User: The target is a PepSY domain-containing protein from Gammaproteobacteria, possibly just one domain of it, and the binder is a nanobody.

Target sequence: MKTLIKYLCIVFLLMVSRNIYAAPVNISQQQAASIAQQVNAGRVLGVKRKGDTYQVKILLGNGEVKIIQVDVSSGKIK

Starting nanobody: QVQLVESGGGLVQAGGSLRLSCAASGSIANANAVGWYRQAPGKQRELVAAIFRDGALYYADSVKGRFTLSRDNAKNTVYLQMNSLKPEDTAVYYCNVIADDDYWGQGTQVTVSS

Modelled complex:
Amino acid sequence: MKTLIKYLCIVFLLMVSRNIYAAPVNISQQQAASIAQQVNAGRVLGVKRKGDTYQVKILLGNGEVKIIQVDVSSGKIK
Amino acid sequence: QVQLVESGGGLVQAGGSLRLSCAASGSIANANAVGWYRQAPGKQRELVAAIFRDGALYYADSVKGRFTLSRDNAKNTVYLQMNSLKPEDTAVYYCNVIADDDYWGQGTQVTVSS
Repeated sequence: MKTLIKYLCIVFLLMVSRNIYAAPVNISQQQAASIAQQVNAGRVLGVKRKGDTYQVKILLGNGEVKIIQVDVSSGKIK
Repeated sequence: QVQLVESGGGLVQAGGSLRLSCAASGSIANANAVGWYRQAPGKQRELVAAIFRDGALYYADSVKGRFTLSRDNAKNTVYLQMNSLKPEDTAVYYCNVIADDDYWGQGTQVTVSS
């Protein structure tokens, strides 16, 4: 009885710890800037979060300013 | 919140000069970018000149050598010295500050006559 309870507590602790360490992590603003630059080479002027997307403003080599939307959770360009 | 007020626009003959000023209501020293855009009738707004946080400068190819961007952080003011003006420089010029948000002035008209 006491030994079984100890193993159940240990298993529960391991399960909880695994869930804590495995929690999903959103893309950072710095990562969003890097992702946007891979698709459109240029200087990042700013990054602003708007709901579930990052709005990455980039100055392109031809002088055009574009806004690239990067998904906060997946990092996909929209 | 930062408010931007442009001044110094007007009518000038080709070959002339104008100096635009943009007074900010707050500190611009740590902005990611500070500079000027312009929009001519029927055209898309374009970046003319910018100072970035790292001190780097950008000038559009059409204005290089003629325009000089500067700032005075103590006065929270950005200047655009425009020399050797051409009719194609005719536009509304907008001050822009990119920081925690994207701030715009109301614009000042620059008209260059032949």

Where is the site?

Reply: It lies on the target's strands, taking in Arg43 through Lys48, Gln55, Lys57, Leu59, Gly63, Val65 and Ile67. Numbering is sequential along each chain, with no antibody scheme. All structures and binding changes here are computed predictions, not measurements.

User: The starting nanobody is the parent sequence, and it has no reliable pose to read contacts from. Is binding preserved with Tyr58→Leu/Ile98→Trp/Asp101→Trp, in its CDR2 and CDR3?

Reply: No, predicted binding is reduced. The variant has no reliable pose either, so contacts can't explain the drop.

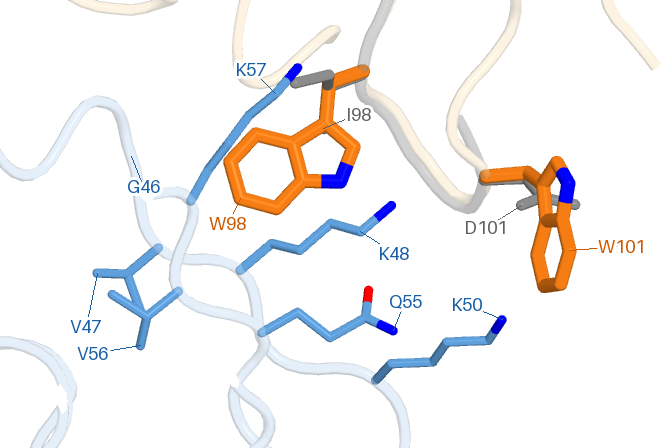
Ile98→Trp/Asp101→Trp near target Lys48, Gln55 and Lys57, with old side chains gray, new ones orange and target residues blue. Here and below, any dashes link polar atoms that lie close in one sampled model; some don't hold up in repeat predictions, and the text doesn't count them.

User: What is the expected affinity change for Phe52→Gly alone, at a CDR2 position with no defined partner?

Reply: A predicted decrease, with placement still uncertain. Glycine removes the ring and loosens the backbone, and either could matter.

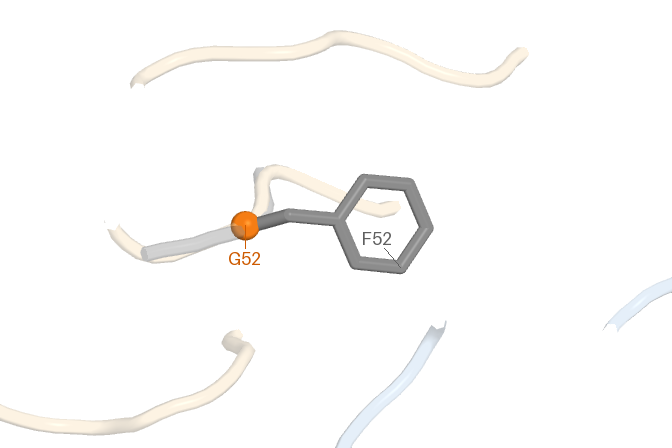
Phe52→Gly, with no target residue close enough to draw.

User: Would Phe52→Val/Ile98→Val/Asp101→Ser bind weaker than the parent sequence, or stronger? None of these residues has a dependable contact.

Reply: Weaker, the prediction says. All three side chains shrink, but no trustworthy pose emerges to show which matters.

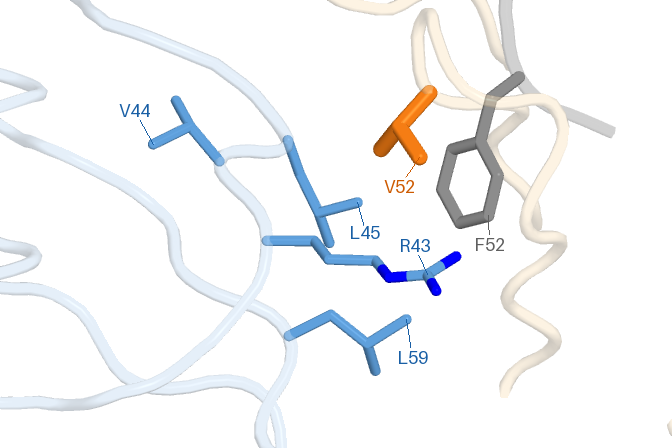
Phe52→Val near target Arg43, Val44, Leu45 and Leu59.

User: Suppose I introduce Tyr58→Thr/Asp101→Glu/Asp102→Ala, again without known partners in CDR2 or CDR3. What happens to binding?

Reply: Predicted binding decreases. The pose remains unresolved and offers no explanation, so the starting nanobody stays the parent sequence.

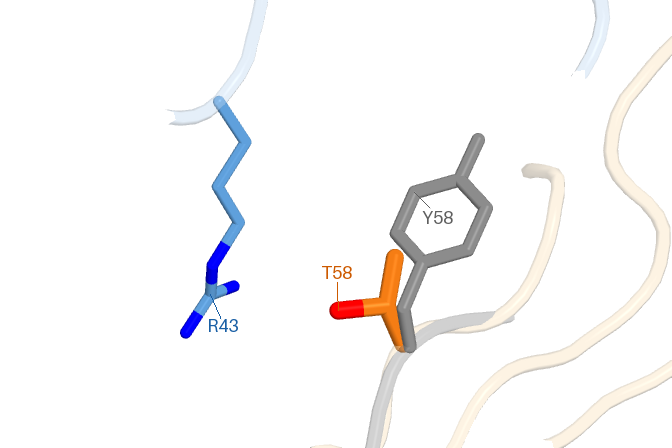
Tyr58→Thr near target Arg43.

User: Does Ala56→Trp represent an improvement? This CDR2 alanine has no established contact either.

Reply: Yes, a predicted improvement, and a confident pose appears. Trp56 lies against target Arg43. A broad ring suits arginine's flat, charged end, and it probably anchors the loop in a way alanine's methyl cannot. This variant becomes the parent sequence.

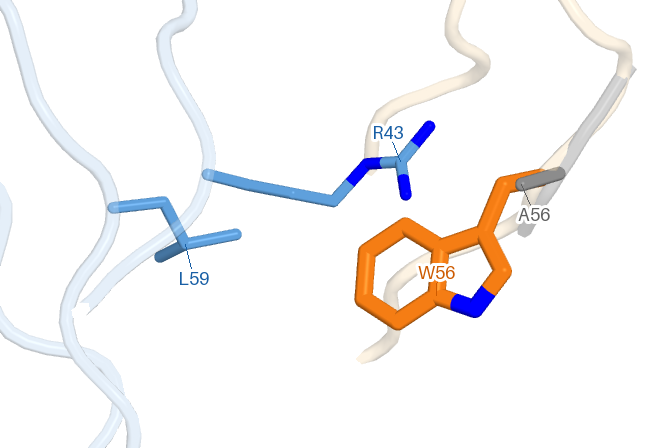
Ala56→Trp near target Arg43 and Leu59.

User: In that pose, the binder's CDR1 Ala33 grazes target Leu45, Phe52 rests against Arg43, Leu45 and Leu59, and Asp102 forms a salt bridge with Lys57. Does Ala33→Trp/Phe52→Asn/Asp102→Leu tend to improve or spoil binding?

Reply: It is predicted to spoil it badly, and the pose is no longer credible. Crowding at 33, lost nonpolar packing at 52 and the missing charge pair could each contribute.

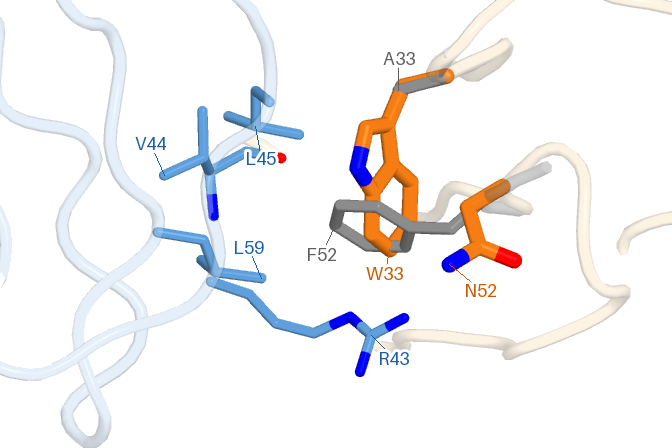
Ala33→Trp/Phe52→Asn near target Arg43, Val44, Leu45 and Leu59.

User: Is binding preserved with Phe52→Leu/Asp54→Arg/Asp100→Asn? Besides Phe52's packing, CDR2 Asp54 pairs with target Arg43, while CDR3 Asp100 has no steady partner.

Reply: No, it's sharply reduced in the prediction, with no reliable pose. Arginine at 54 would face another positive charge, and leucine may cover less surface than the ring, though their effects can't be separated.

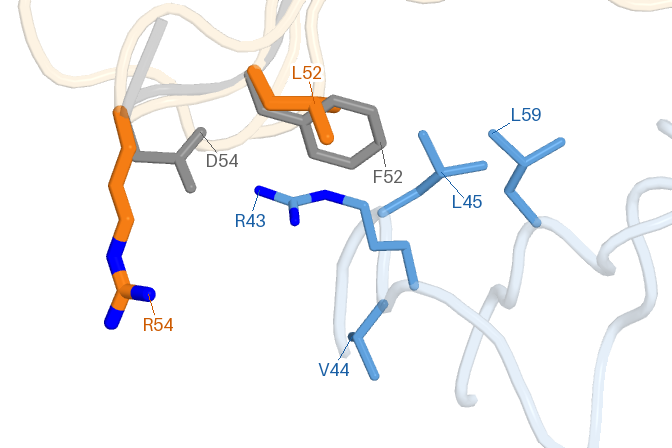
Phe52→Leu/Asp54→Arg near target Arg43, Leu45 and Leu59.

User: What affinity change is expected for Phe52→Pro/Ile98→Leu/Asp101→Glu? Phe52 and Ile98 both press on target Leu45, and Asp101 makes a salt bridge with Lys48.

Reply: A large predicted decrease, and the placement becomes uncertain. The CDR3 edits are conservative, so proline, which removes the aromatic ring and constrains the backbone, is the natural suspect. It isn't tested alone, however.

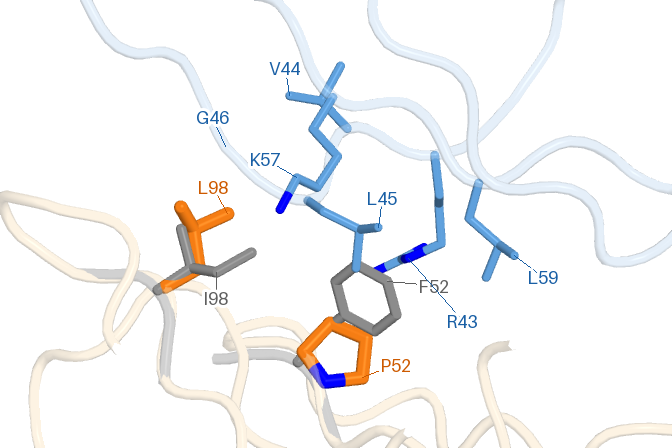
Phe52→Pro/Ile98→Leu near target Arg43, Leu45, Lys57 and Leu59.

User: CDR1 Asn32 hydrogen-bonds to the backbone of target Val44 and Leu45, beside the packing from Phe52 and Ile98. Would Asn32→Arg/Phe52→Val/Ile98→Val bind weaker or stronger?

Reply: Much weaker, by prediction, without a dependable pose. Arginine may be too long to make those backbone bonds, and two smaller side chains would probably leave Leu45 less covered. The Ala56→Trp design remains the parent sequence.

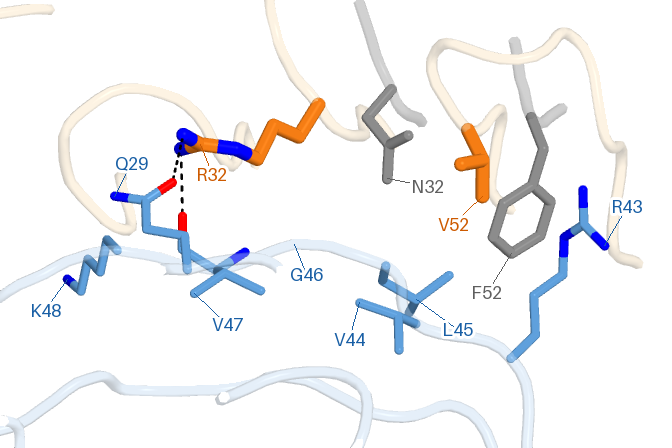
Asn32→Arg/Phe52→Val near target Arg43, Val44 and Leu45.

User: Say I introduce Ala33→Asn/Leu57→Thr/Ile98→Tyr. Ala33 only brushes target Leu45, the binder's CDR2 Leu57 has no stable contact, and Ile98 leans on Leu45. What happens?

Reply: Predicted binding increases. Asn33 sits against Leu45 and hydrogen-bonds to its backbone. Tyr98 spreads over target Gly46, Val47, Lys48, Gln55, Lys57 and Ile67, with a hydrogen bond to the Gln55 backbone. Thr57 has no steady partner.

The binder gives up Asn32's bond to Leu45 and Asp102's salt bridge with Lys57. The new contacts plausibly outweigh these, since glycine leaves room for a ring and lysine's long stem offers packing surface, but no single edit can take the credit. All three enter the parent sequence.

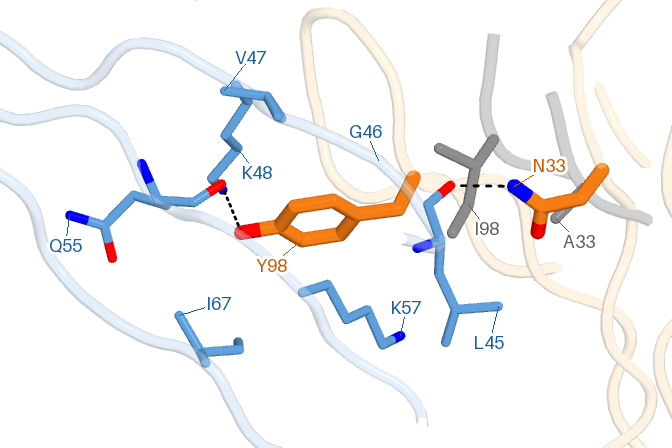
Ile98→Tyr/Ala33→Asn near target Leu45, Gly46, Lys48, Gln55, Lys57 and Ile67.

User: Is Asn33→Phe/Trp56→Gly/Ala99→Ser an improvement? Asn33 bonds to target Leu45, Trp56 now covers Arg43 and Leu59, and CDR3 Ala99 lightly touches Val47 and Lys48.

Reply: No, a large predicted regression, with no convincing pose. Phenylalanine's side chain cannot hydrogen-bond to the strand, and glycine offers Arg43 no side chain at all. Either could be responsible.

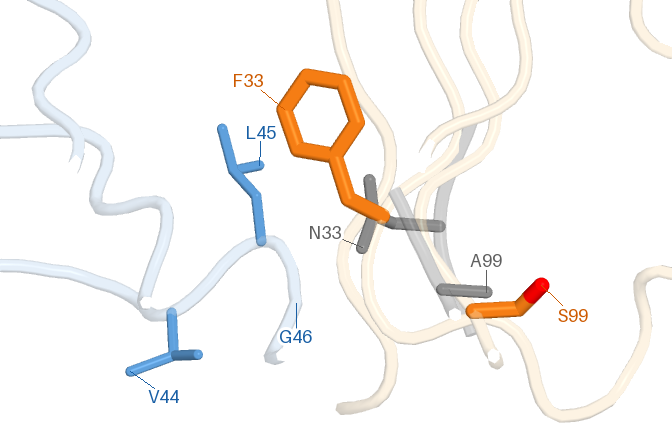
Asn33→Phe/Ala99→Ser near target Val44, Leu45 and Gly46.

User: Asp102 now just skims target Lys48 and Lys57. Does Asp102→Thr tend to improve or spoil binding?

Reply: It spoils predicted binding severely, and confidence in the pose is lost. Such light contacts don't explain that. The negative charge may complement the two lysines from a distance, or aspartate may help shape CDR3.

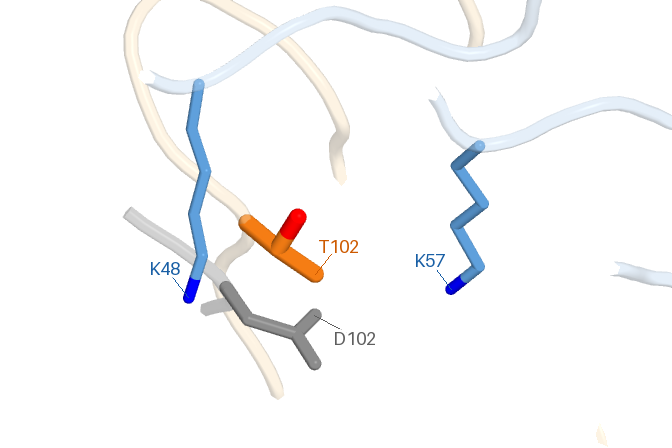
Asp102→Thr near target Lys48 and Lys57.

User: Is binding preserved with Ala99→Ser by itself, given alanine's faint contact with target Val47 and Lys48?

Reply: Preserved and improved, according to the prediction. Ser99 touches the same residues just as lightly, so contacts don't account for the gain. It does suggest that serine was not the trouble in the earlier combined round. Ser99 joins the parent sequence.

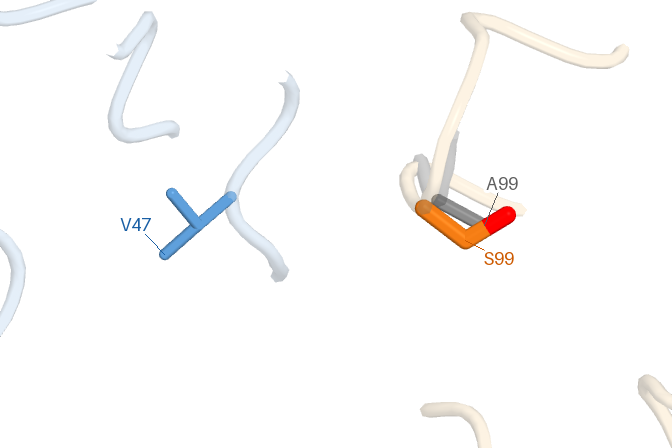
Ala99→Ser near target Val47.

User: What is the expected change for Tyr58→Trp/Asp101→Asn/Asp102→Lys? Tyr58 lies on target Leu59 and Gly63, Asp101 pairs with Lys48, and Asp102 grazes Lys48 and Lys57.

Reply: A steep drop in predicted affinity, leaving no reliable pose. Removing two acids and adding a lysine probably suits the target's lysines poorly. The bulkier ring at 58 may also contribute.

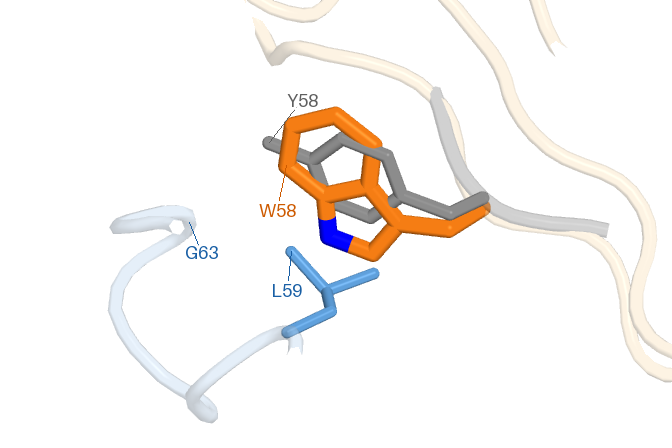
Tyr58→Trp near target Leu59 and Gly63.

User: Would Asn30→Gly/Trp56→Ser/Asp100→Ala bind weaker or stronger? CDR1 Asn30 has no lasting contact, Trp56 rests on target Arg43, and Asp100 brushes Val47 and Lys48.

Reply: Stronger, in the prediction. Ser56 hydrogen-bonds to Arg43, and the binder's Thr57 gains a backbone hydrogen bond to it too. Gly30 has no steady partner, and Ala100 just grazes Lys48. Asp54 loses its salt bridge with Arg43, Phe52 leaves Leu59, and Tyr58 leaves Gly63.

Arg43 seems to accept hydrogen bonds in place of ring packing, although serine's share of the gain isn't isolated. All three edits pass into the parent sequence.

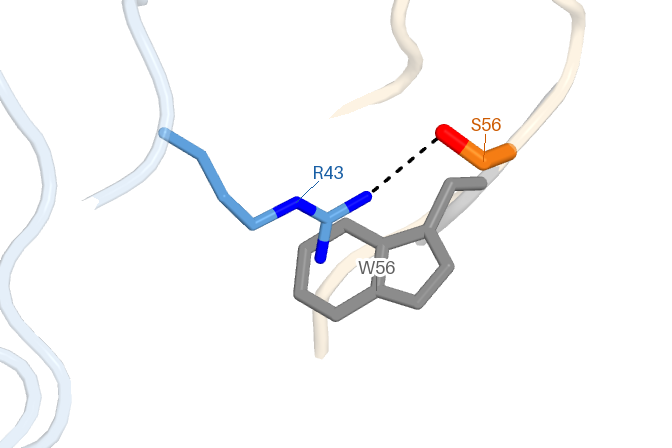
Trp56→Ser near target Arg43.

User: Asp101 is now only in slight contact with target Lys48. What happens if I introduce Asp101→Lys?

Reply: Predicted binding decreases greatly, and the pose becomes unreliable. Repulsion from Lys48 is a likely cause. Charge may not be everything, since the variants carrying glutamate here also fare worse, albeit alongside other edits.

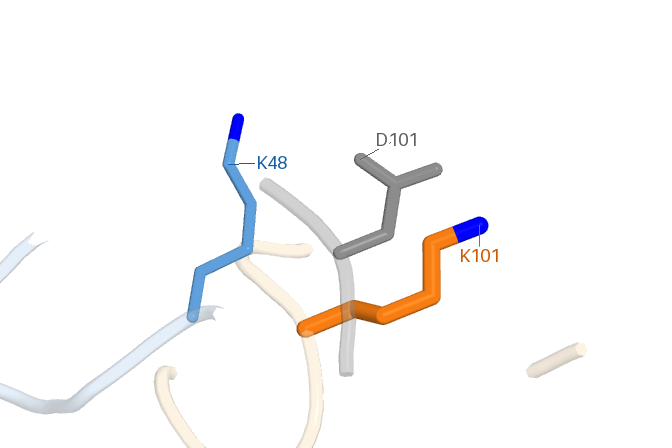
Asp101→Lys near target Lys48.

User: Which design is best overall?

Reply: The one carrying Asn30→Gly/Ala33→Asn/Ala56→Ser/Leu57→Thr/Ile98→Tyr/Ala99→Ser/Asp100→Ala. It has a confident modelled interface and far better predicted binding than the start.

Its sequence: QVQLVESGGGLVQAGGSLRLSCAASGSIAGANNVGWYRQAPGKQRELVAAIFRDGSTYYADSVKGRFTLSRDNAKNTVYLQMNSLKPEDTAVYYCNVYSADDYWGQGTQVTVSS

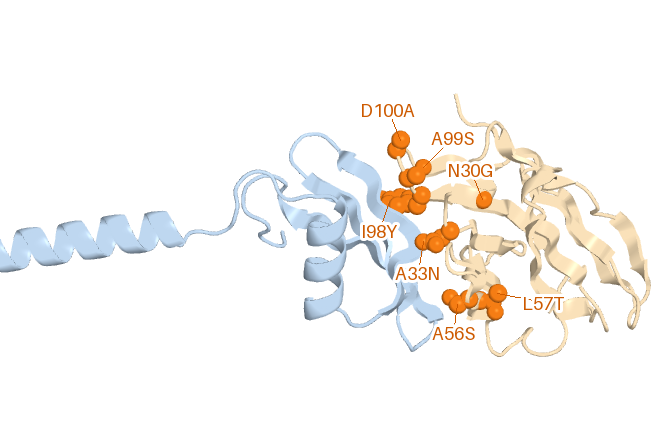
The whole final complex, with the target pale blue, the binder pale orange and side chains that differ from the start as orange spheres.

User: So what does this target want from a binder?

Reply: The predictions favor aromatic packing across its strands, supported by hydrogen bonds. The binder's Tyr98 covers the patch around target Gly46, Lys48 and Lys57, Phe52 rests on Arg43 and Leu45, and Tyr58 lies on Leu59. A compact polar side chain suits position 33, where asparagine bonds to the Val44 and Leu45 backbone. Position 56 does best when it can engage Arg43, as serine does alongside the Thr57 backbone. Serine is also preferred over alanine at 99, for unclear reasons.

Unedited residues complete the modelled interface: framework Tyr37 and CDR3 Asn96 hydrogen-bond to target Lys57, and framework Leu47 meets Leu59 and Val65.

The predictions also favor keeping Asp101 and Asp102 near the target's lysines, however light their contacts look. They argue against replacing Phe52 and against positive charge facing this basic site. Bulky rings at 33 and substitutes for Tyr58 look unpromising too, though that evidence comes only from combined edits.